The target is an RNA-binding protein from Endozoicomonas montiporae.

Target sequence: MSLSTDRKKHFRSLGHKLKPVVMVAGKGMTEGVVEEALRALTDHELIKVKFAVGDRDVKKAMIDELVKQTECELVQTIGNIALVYKENKDAKPNLSNVKSF

Starting nanobody, numbered sequentially along the chain: QVQLQESGGGLVQAGDSLRLSCTTSGSTSSIRAMGWFRQAPGEEREFGASILLDRYIKYADSVKGRFTISRDNAKNTVYLQMNSLKAEDTAVYYCAATGLWVLTELEEFAYWGQGTQVTVSS

All structures and effects on binding here are estimates from computer prediction, and none has been measured.

## Variant 1: L53G and I57T

Together, these CDR2 mutations are predicted to weaken binding greatly. In the starting design, our first incumbent, Leu53 rests against the target's Glu65, while Ile57 makes no consistent contact. The variant cannot be placed reliably on the target. Glycine removes a packing side chain and may loosen the loop, but the threonine could also contribute.

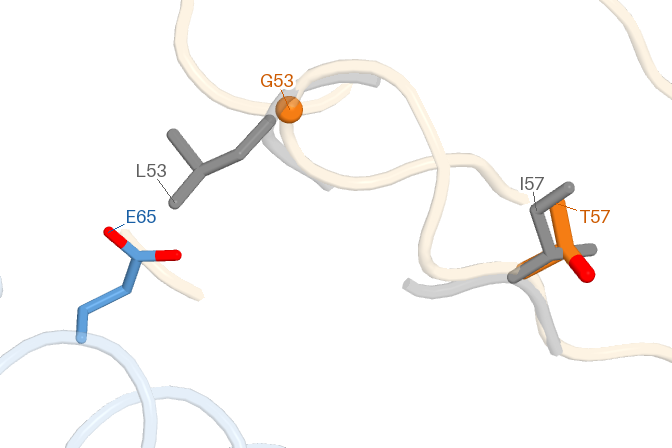
L53G and I57T overlaid on the incumbent's pose near target Glu65, with old side chains gray, new ones orange and target residues blue. Each close-up shows one of several predicted models, with close polar atoms joined by dashes; the discussion ignores those that don't recur across predictions.

## Variant 2: L52R

L52R, in CDR2, ranks far lower than the incumbent. Leu52 only grazes the target's Ala61, and with arginine the binding mode becomes uncertain. A long, charged side chain may be hard to accommodate beside this small nonpolar residue.

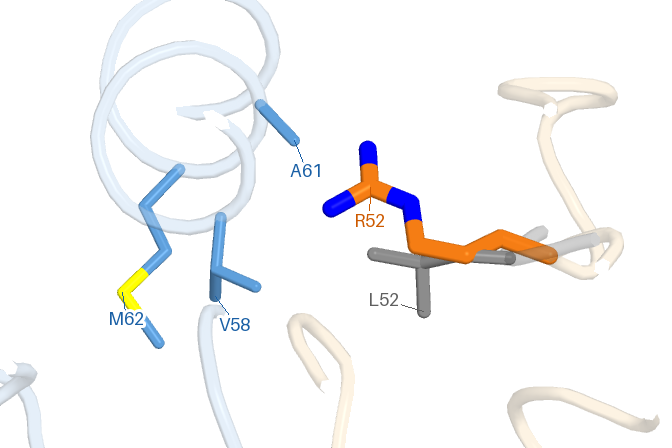
L52R overlaid on the incumbent's pose, with target Val58, Ala61 and Met62.

## Variant 3: L100T and L103W

This CDR3 pair is predicted to be very harmful. Leu100 lies against the target's loop at Gly26 and Lys27, and Leu103 against its helix at Asp57 and Val58. No dependable pose remains. Threonine offers less nonpolar surface and tryptophan needs more room, so either could be responsible.

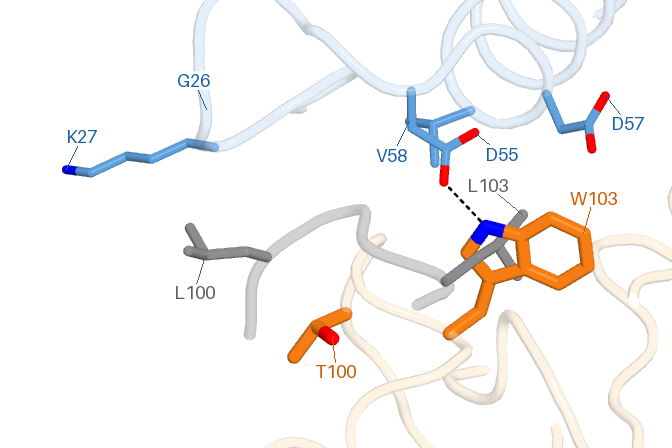
L100T and L103W, with target Gly26, Lys27, Asp55, Asp57 and Val58.

## Variant 4: W101H

Predicted binding diminishes sharply with W101H alone. In CDR3, Trp101 spans the target's loop (Lys27, Gly28, Met29) and helix (Ala61, Met62, Glu65). It also hydrogen-bonds backbone to backbone with Gly26, and to the backbone of Lys27. The histidine variant has no clear placement, probably because its smaller, more polar ring cannot cover both surfaces.

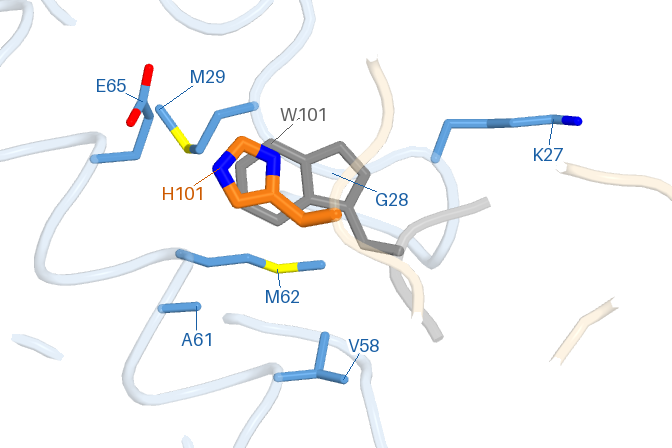
W101H among target Lys27, Gly28, Met29, Val58, Ala61, Met62 and Glu65.

## Variant 5: R55F and L103F

With R55F in CDR2 and L103F in CDR3, the design ranks much lower. Arg55 forms a salt bridge with the target's Glu65, though it also sits near the like charge of Lys68. Phenylalanine cannot make that bridge, and the second ring adds bulk where Leu103 meets the target's Asp57 and Val58. The pose is unresolved, and this pair alone cannot separate the two effects.

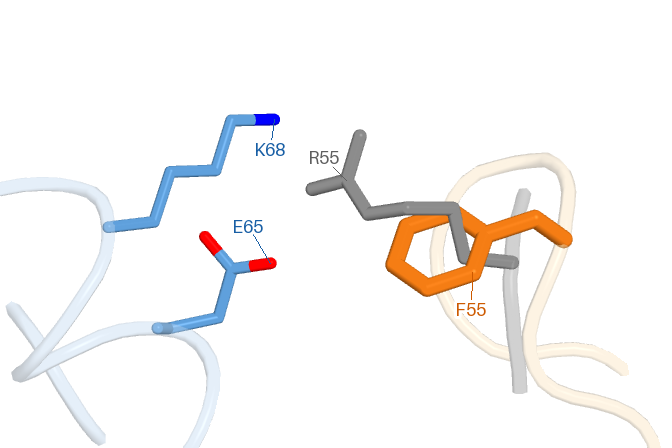
R55F overlaid on the incumbent's pose, with target Glu65 and Lys68.

## Variant 6: Y56H and L100Y

Combining Y56H in CDR2 with L100Y in CDR3 is predicted to diminish binding severely. Tyr56 lies on the target's Ala61 and Asp64 and hydrogen-bonds to Glu65, a reach that histidine may lack. Tyrosine at binder position 100 could also crowd the target's Gly26 and Lys27. No trustworthy complex emerges to distinguish these possibilities.

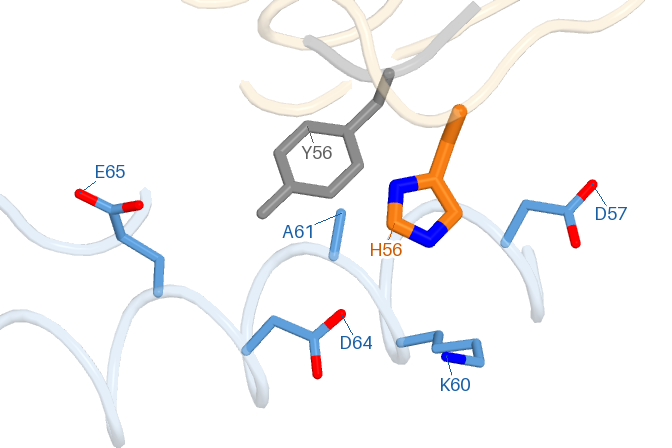
Y56H, with target Asp57, Lys60, Ala61, Asp64 and Glu65.

## Variant 7: L52I

L52I, in CDR2, is predicted to strengthen binding, and the variant becomes the incumbent. Leucine's glancing contact with the target's Ala61 disappears, and isoleucine makes no lasting contact of its own. However, the binder's Tyr56 gains a hydrogen bond to the backbone of target Glu65. The benefit may be indirect, with the branched side chain adjusting how CDR2 presents its tyrosine.

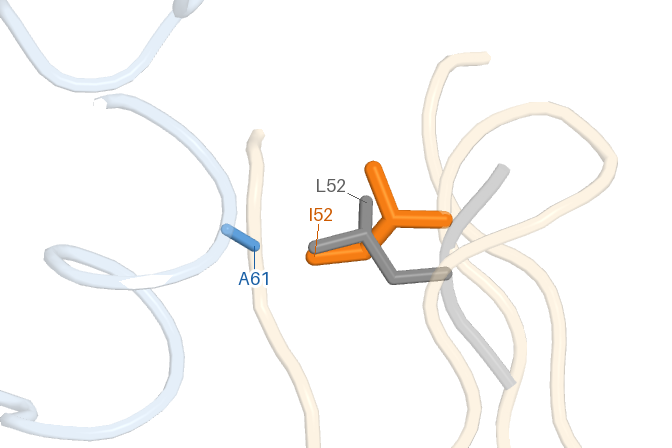
L52I beside target Ala61.

## Variant 8: L103P

A large drop in rank follows L103P. Leucine's packing against the target's Asp57 and Val58 gives way to an uncertain pose. Proline has less reach and constrains the backbone, so it may both uncover this patch and distort CDR3 close to Trp101.

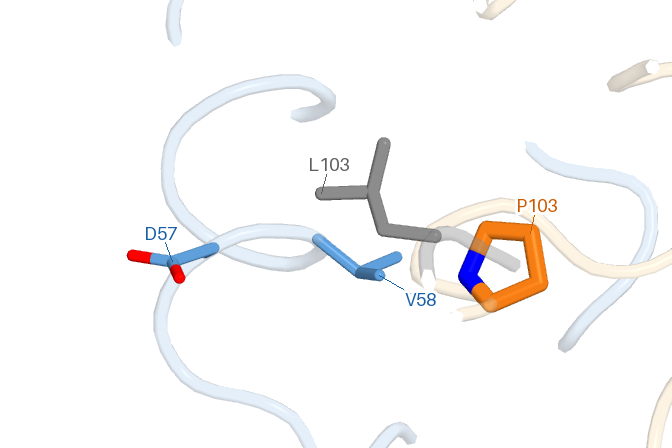
L103P overlaid on the incumbent's pose, with target Asp57 and Val58.

## Variant 9: R32Y and L53F

R32Y in CDR1 and L53F in CDR2 are jointly predicted to weaken binding substantially. Arg32 only brushes the target's Lys27, whereas Tyr32 packs against its Thr30. Phe53 meets the target's Glu65 just as leucine does. These contacts do not explain the decline, but they show that added packing need not improve a design.

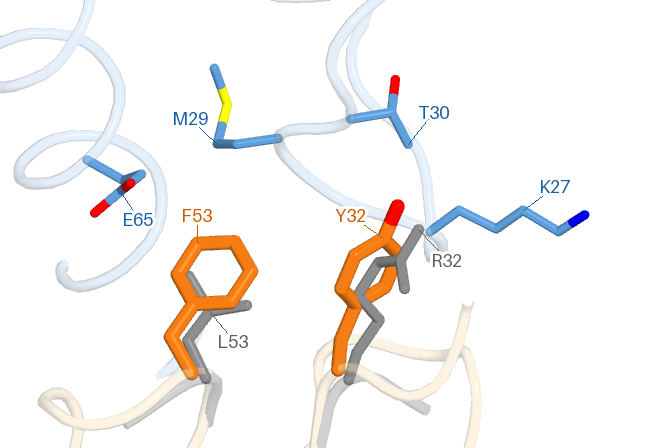
R32Y and L53F, with target Lys27, Met29, Thr30 and Glu65.

## Variant 10: R32D and L103F

R32D in CDR1 with L103F in CDR3 is predicted to boost binding. Both mutations join Ile52 in the new incumbent. The contacts look much the same: Asp32 skims the target's Lys27, and Phe103 covers its Asp57 and Val58. Replacing a positive charge with a negative one near lysine may help, as may a broader ring against valine, but neither mutation is tested alone.

Phe103 is evidently acceptable in this setting. That points toward R55F as the problem in variant 5, although the backgrounds differ.

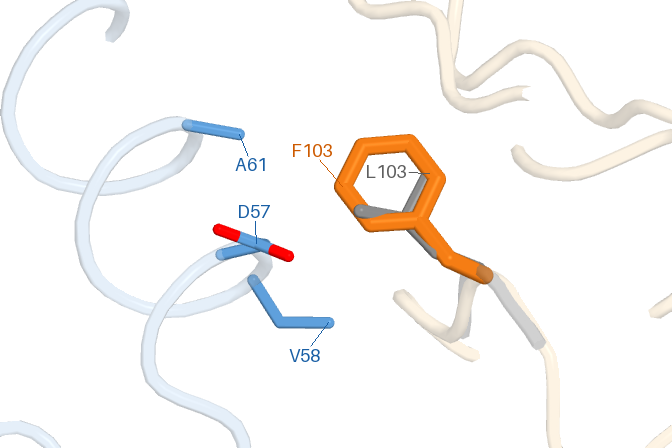
L103F, with target Asp57, Val58 and Ala61.

## Variant 11: G99Y

On its own, G99Y is predicted to be strongly harmful. Gly99 in CDR3 has only marginal contact with the target's Lys27, yet with tyrosine the nanobody finds no convincing position. Glycine may permit a backbone shape or a tight fit that sets up neighboring Leu100 and Trp101.

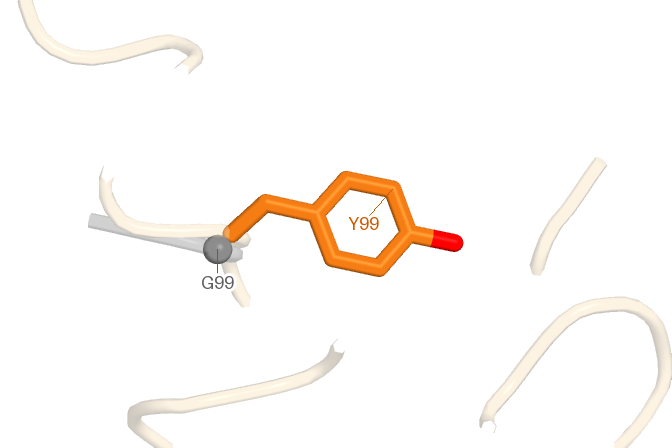
G99Y overlaid on the incumbent's pose, with no target residue near enough to draw.

## Variant 12: Y56N and F103N

Asparagines at CDR2 position 56 and CDR3 position 103 rank far below the incumbent's aromatic residues. Tyr56 covers the target's Ala61, Asp64 and Glu65 and hydrogen-bonds to the last, while Phe103 covers Asp57 and Val58. The variant's placement is unreliable. Short polar side chains probably cannot replace this packing along the helix, though each mutation's share is unknown.

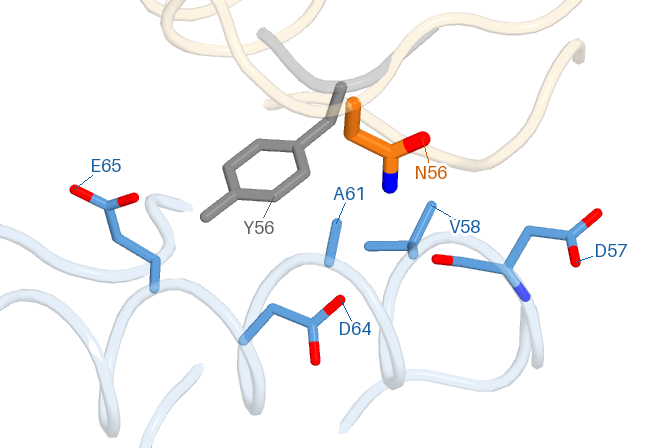
Y56N overlaid on the incumbent's pose, with target Asp57, Val58, Ala61, Asp64 and Glu65.

## Variant 13: Y56H and W101N

Binding is predicted to weaken markedly when Y56H accompanies W101N. The pair shrinks both the CDR2 ring beside the target's Glu65 and the CDR3 side chain that joins the target's loop and helix. No well-defined complex results. Variant 4 suggests that losing Trp101 could be enough, so this says little about His56 itself.

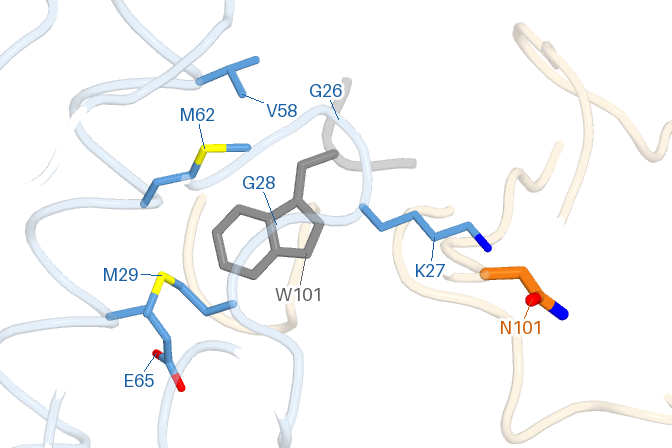
W101N overlaid on the incumbent's pose, with target Gly26 through Met29, Val58, Met62 and Glu65.

## Variant 14: L53G and G99N

This variant, with L53G in CDR2 and G99N in CDR3, ranks much lower. Gly53 loses leucine's packing against the target's Glu65, while Asn99 keeps glycine's faint contact with target Lys27. The missing packing fits variant 1, but replacing Gly99 is also costly in variant 11, so both mutations remain suspects.

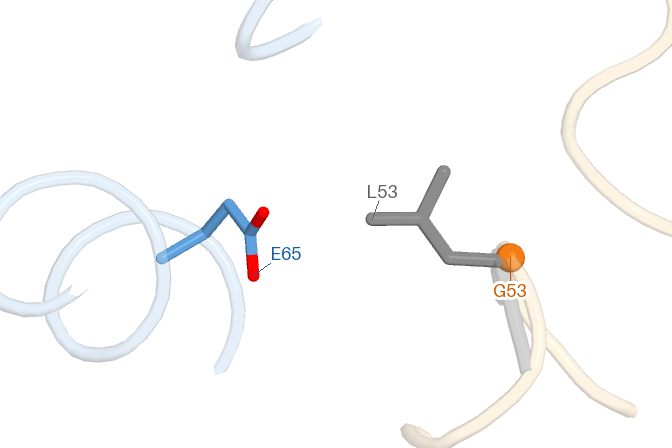
L53G beside target Glu65.

## Variant 15: K58S and W101F

Pairing K58S in CDR2 with W101F in CDR3 is predicted to diminish binding greatly. Lys58 makes a salt bridge with the target's Asp57, which short, neutral serine cannot reproduce. Phenylalanine stays aromatic but offers less surface than Trp101 to the target's loop and helix. The pose is in doubt, and phenylalanine's own effect cannot be isolated.

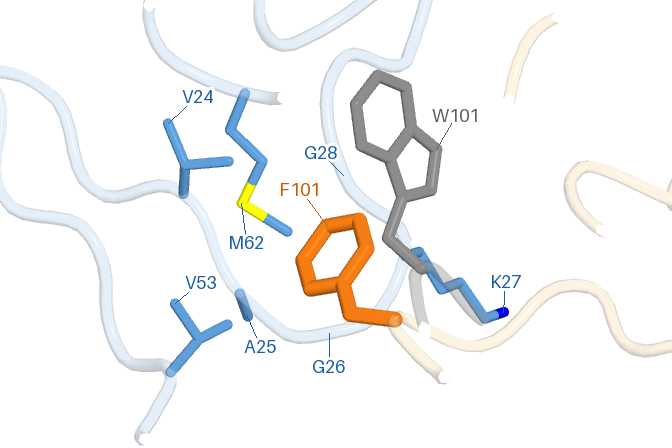
W101F overlaid on the incumbent's pose, with target Val24 through Gly28, Val53 and Met62.

## Variant 16: Y56M and K58N

These two CDR2 mutations are predicted to be highly harmful in combination. Methionine lacks the ring and hydroxyl that Tyr56 presents to the target's helix, and asparagine lacks the charge that pairs Lys58 with target Asp57. Either loss could account for the absence of a credible binding mode.

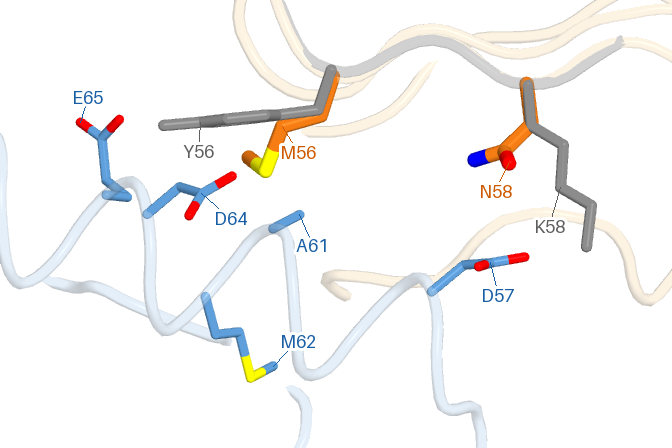
Y56M and K58N overlaid on the incumbent's pose, with target Asp57, Ala61, Met62, Asp64 and Glu65.

## Variant 17: Y56F

Y56F ranks lower than the incumbent, though less drastically than the other losing variants. The CDR2 ring still packs against the target's Ala61, Asp64 and Glu65, but the hydrogen bonds to Glu65 and its backbone are gone. The binder's Arg55 also stops packing against target Lys68. Since only a hydroxyl is removed, the ring appears sufficient to hold the pose, with the hydroxyl adding predicted binding strength.

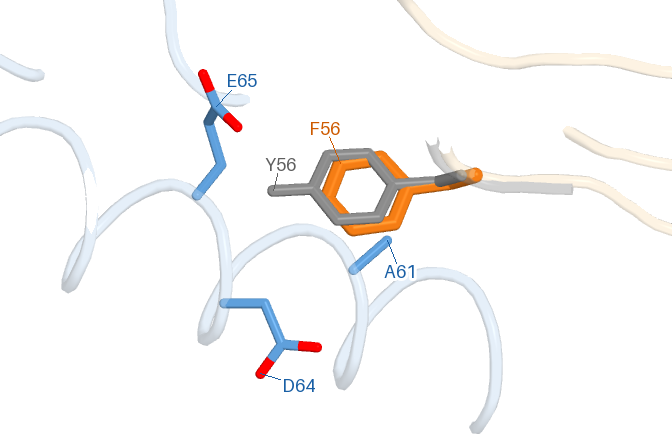
Y56F, with target Ala61, Asp64 and Glu65.

## Final design and what the predictions favor

The best design is variant 10, carrying R32D, L52I and L103F. It ranks far higher than the starting nanobody, and its interface is modeled with confidence.

Final sequence: QVQLQESGGGLVQAGDSLRLSCTTSGSTSSIDAMGWFRQAPGEEREFGASIILDRYIKYADSVKGRFTISRDNAKNTVYLQMNSLKAEDTAVYYCAATGLWVFTELEEFAYWGQGTQVTVSS

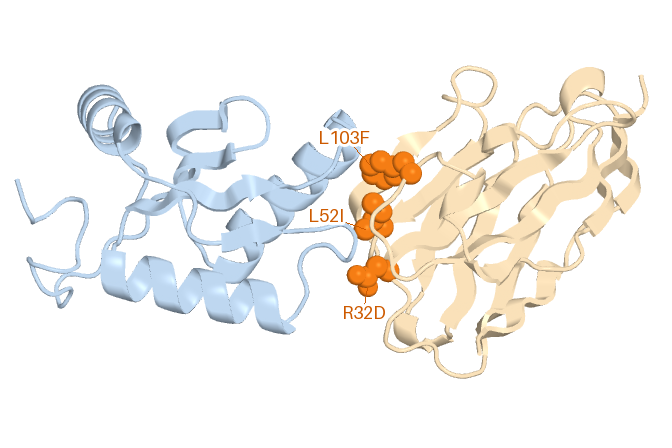
The whole final complex, with the target pale blue, the binder pale orange and side chains that differ from the start as orange spheres.

The predictions favor a binder that spans the target's Gly26 to Met29 loop and the helix face from Asp57 to Lys68. CDR3 does this with the large ring of Trp101, whose backbone also bonds to target Gly26. Nonpolar residues flank it: Leu100 on the target's loop, and phenylalanine or leucine at 103 against target Asp57 and Val58.

CDR2 complements the helix's acidic residues. The binder's Arg55 pairs with target Glu65, and its Lys58 with target Asp57. Tyr56 supplies both a packing ring and a hydrogen-bonding hydroxyl, while Leu53 rests against target Glu65. At the margins, the predictions favor Ile52, Gly99 and, as part of a pair with Phe103, Asp32.

The clearest changes to avoid are histidine at binder position 101, arginine at 52, tyrosine at 99, proline at 103 and loss of the Tyr56 hydroxyl. Variants that replace Leu53, Arg55, Lys58 or Leu100 also rank far lower, but always alongside another mutation, so the case for keeping each of those is less direct.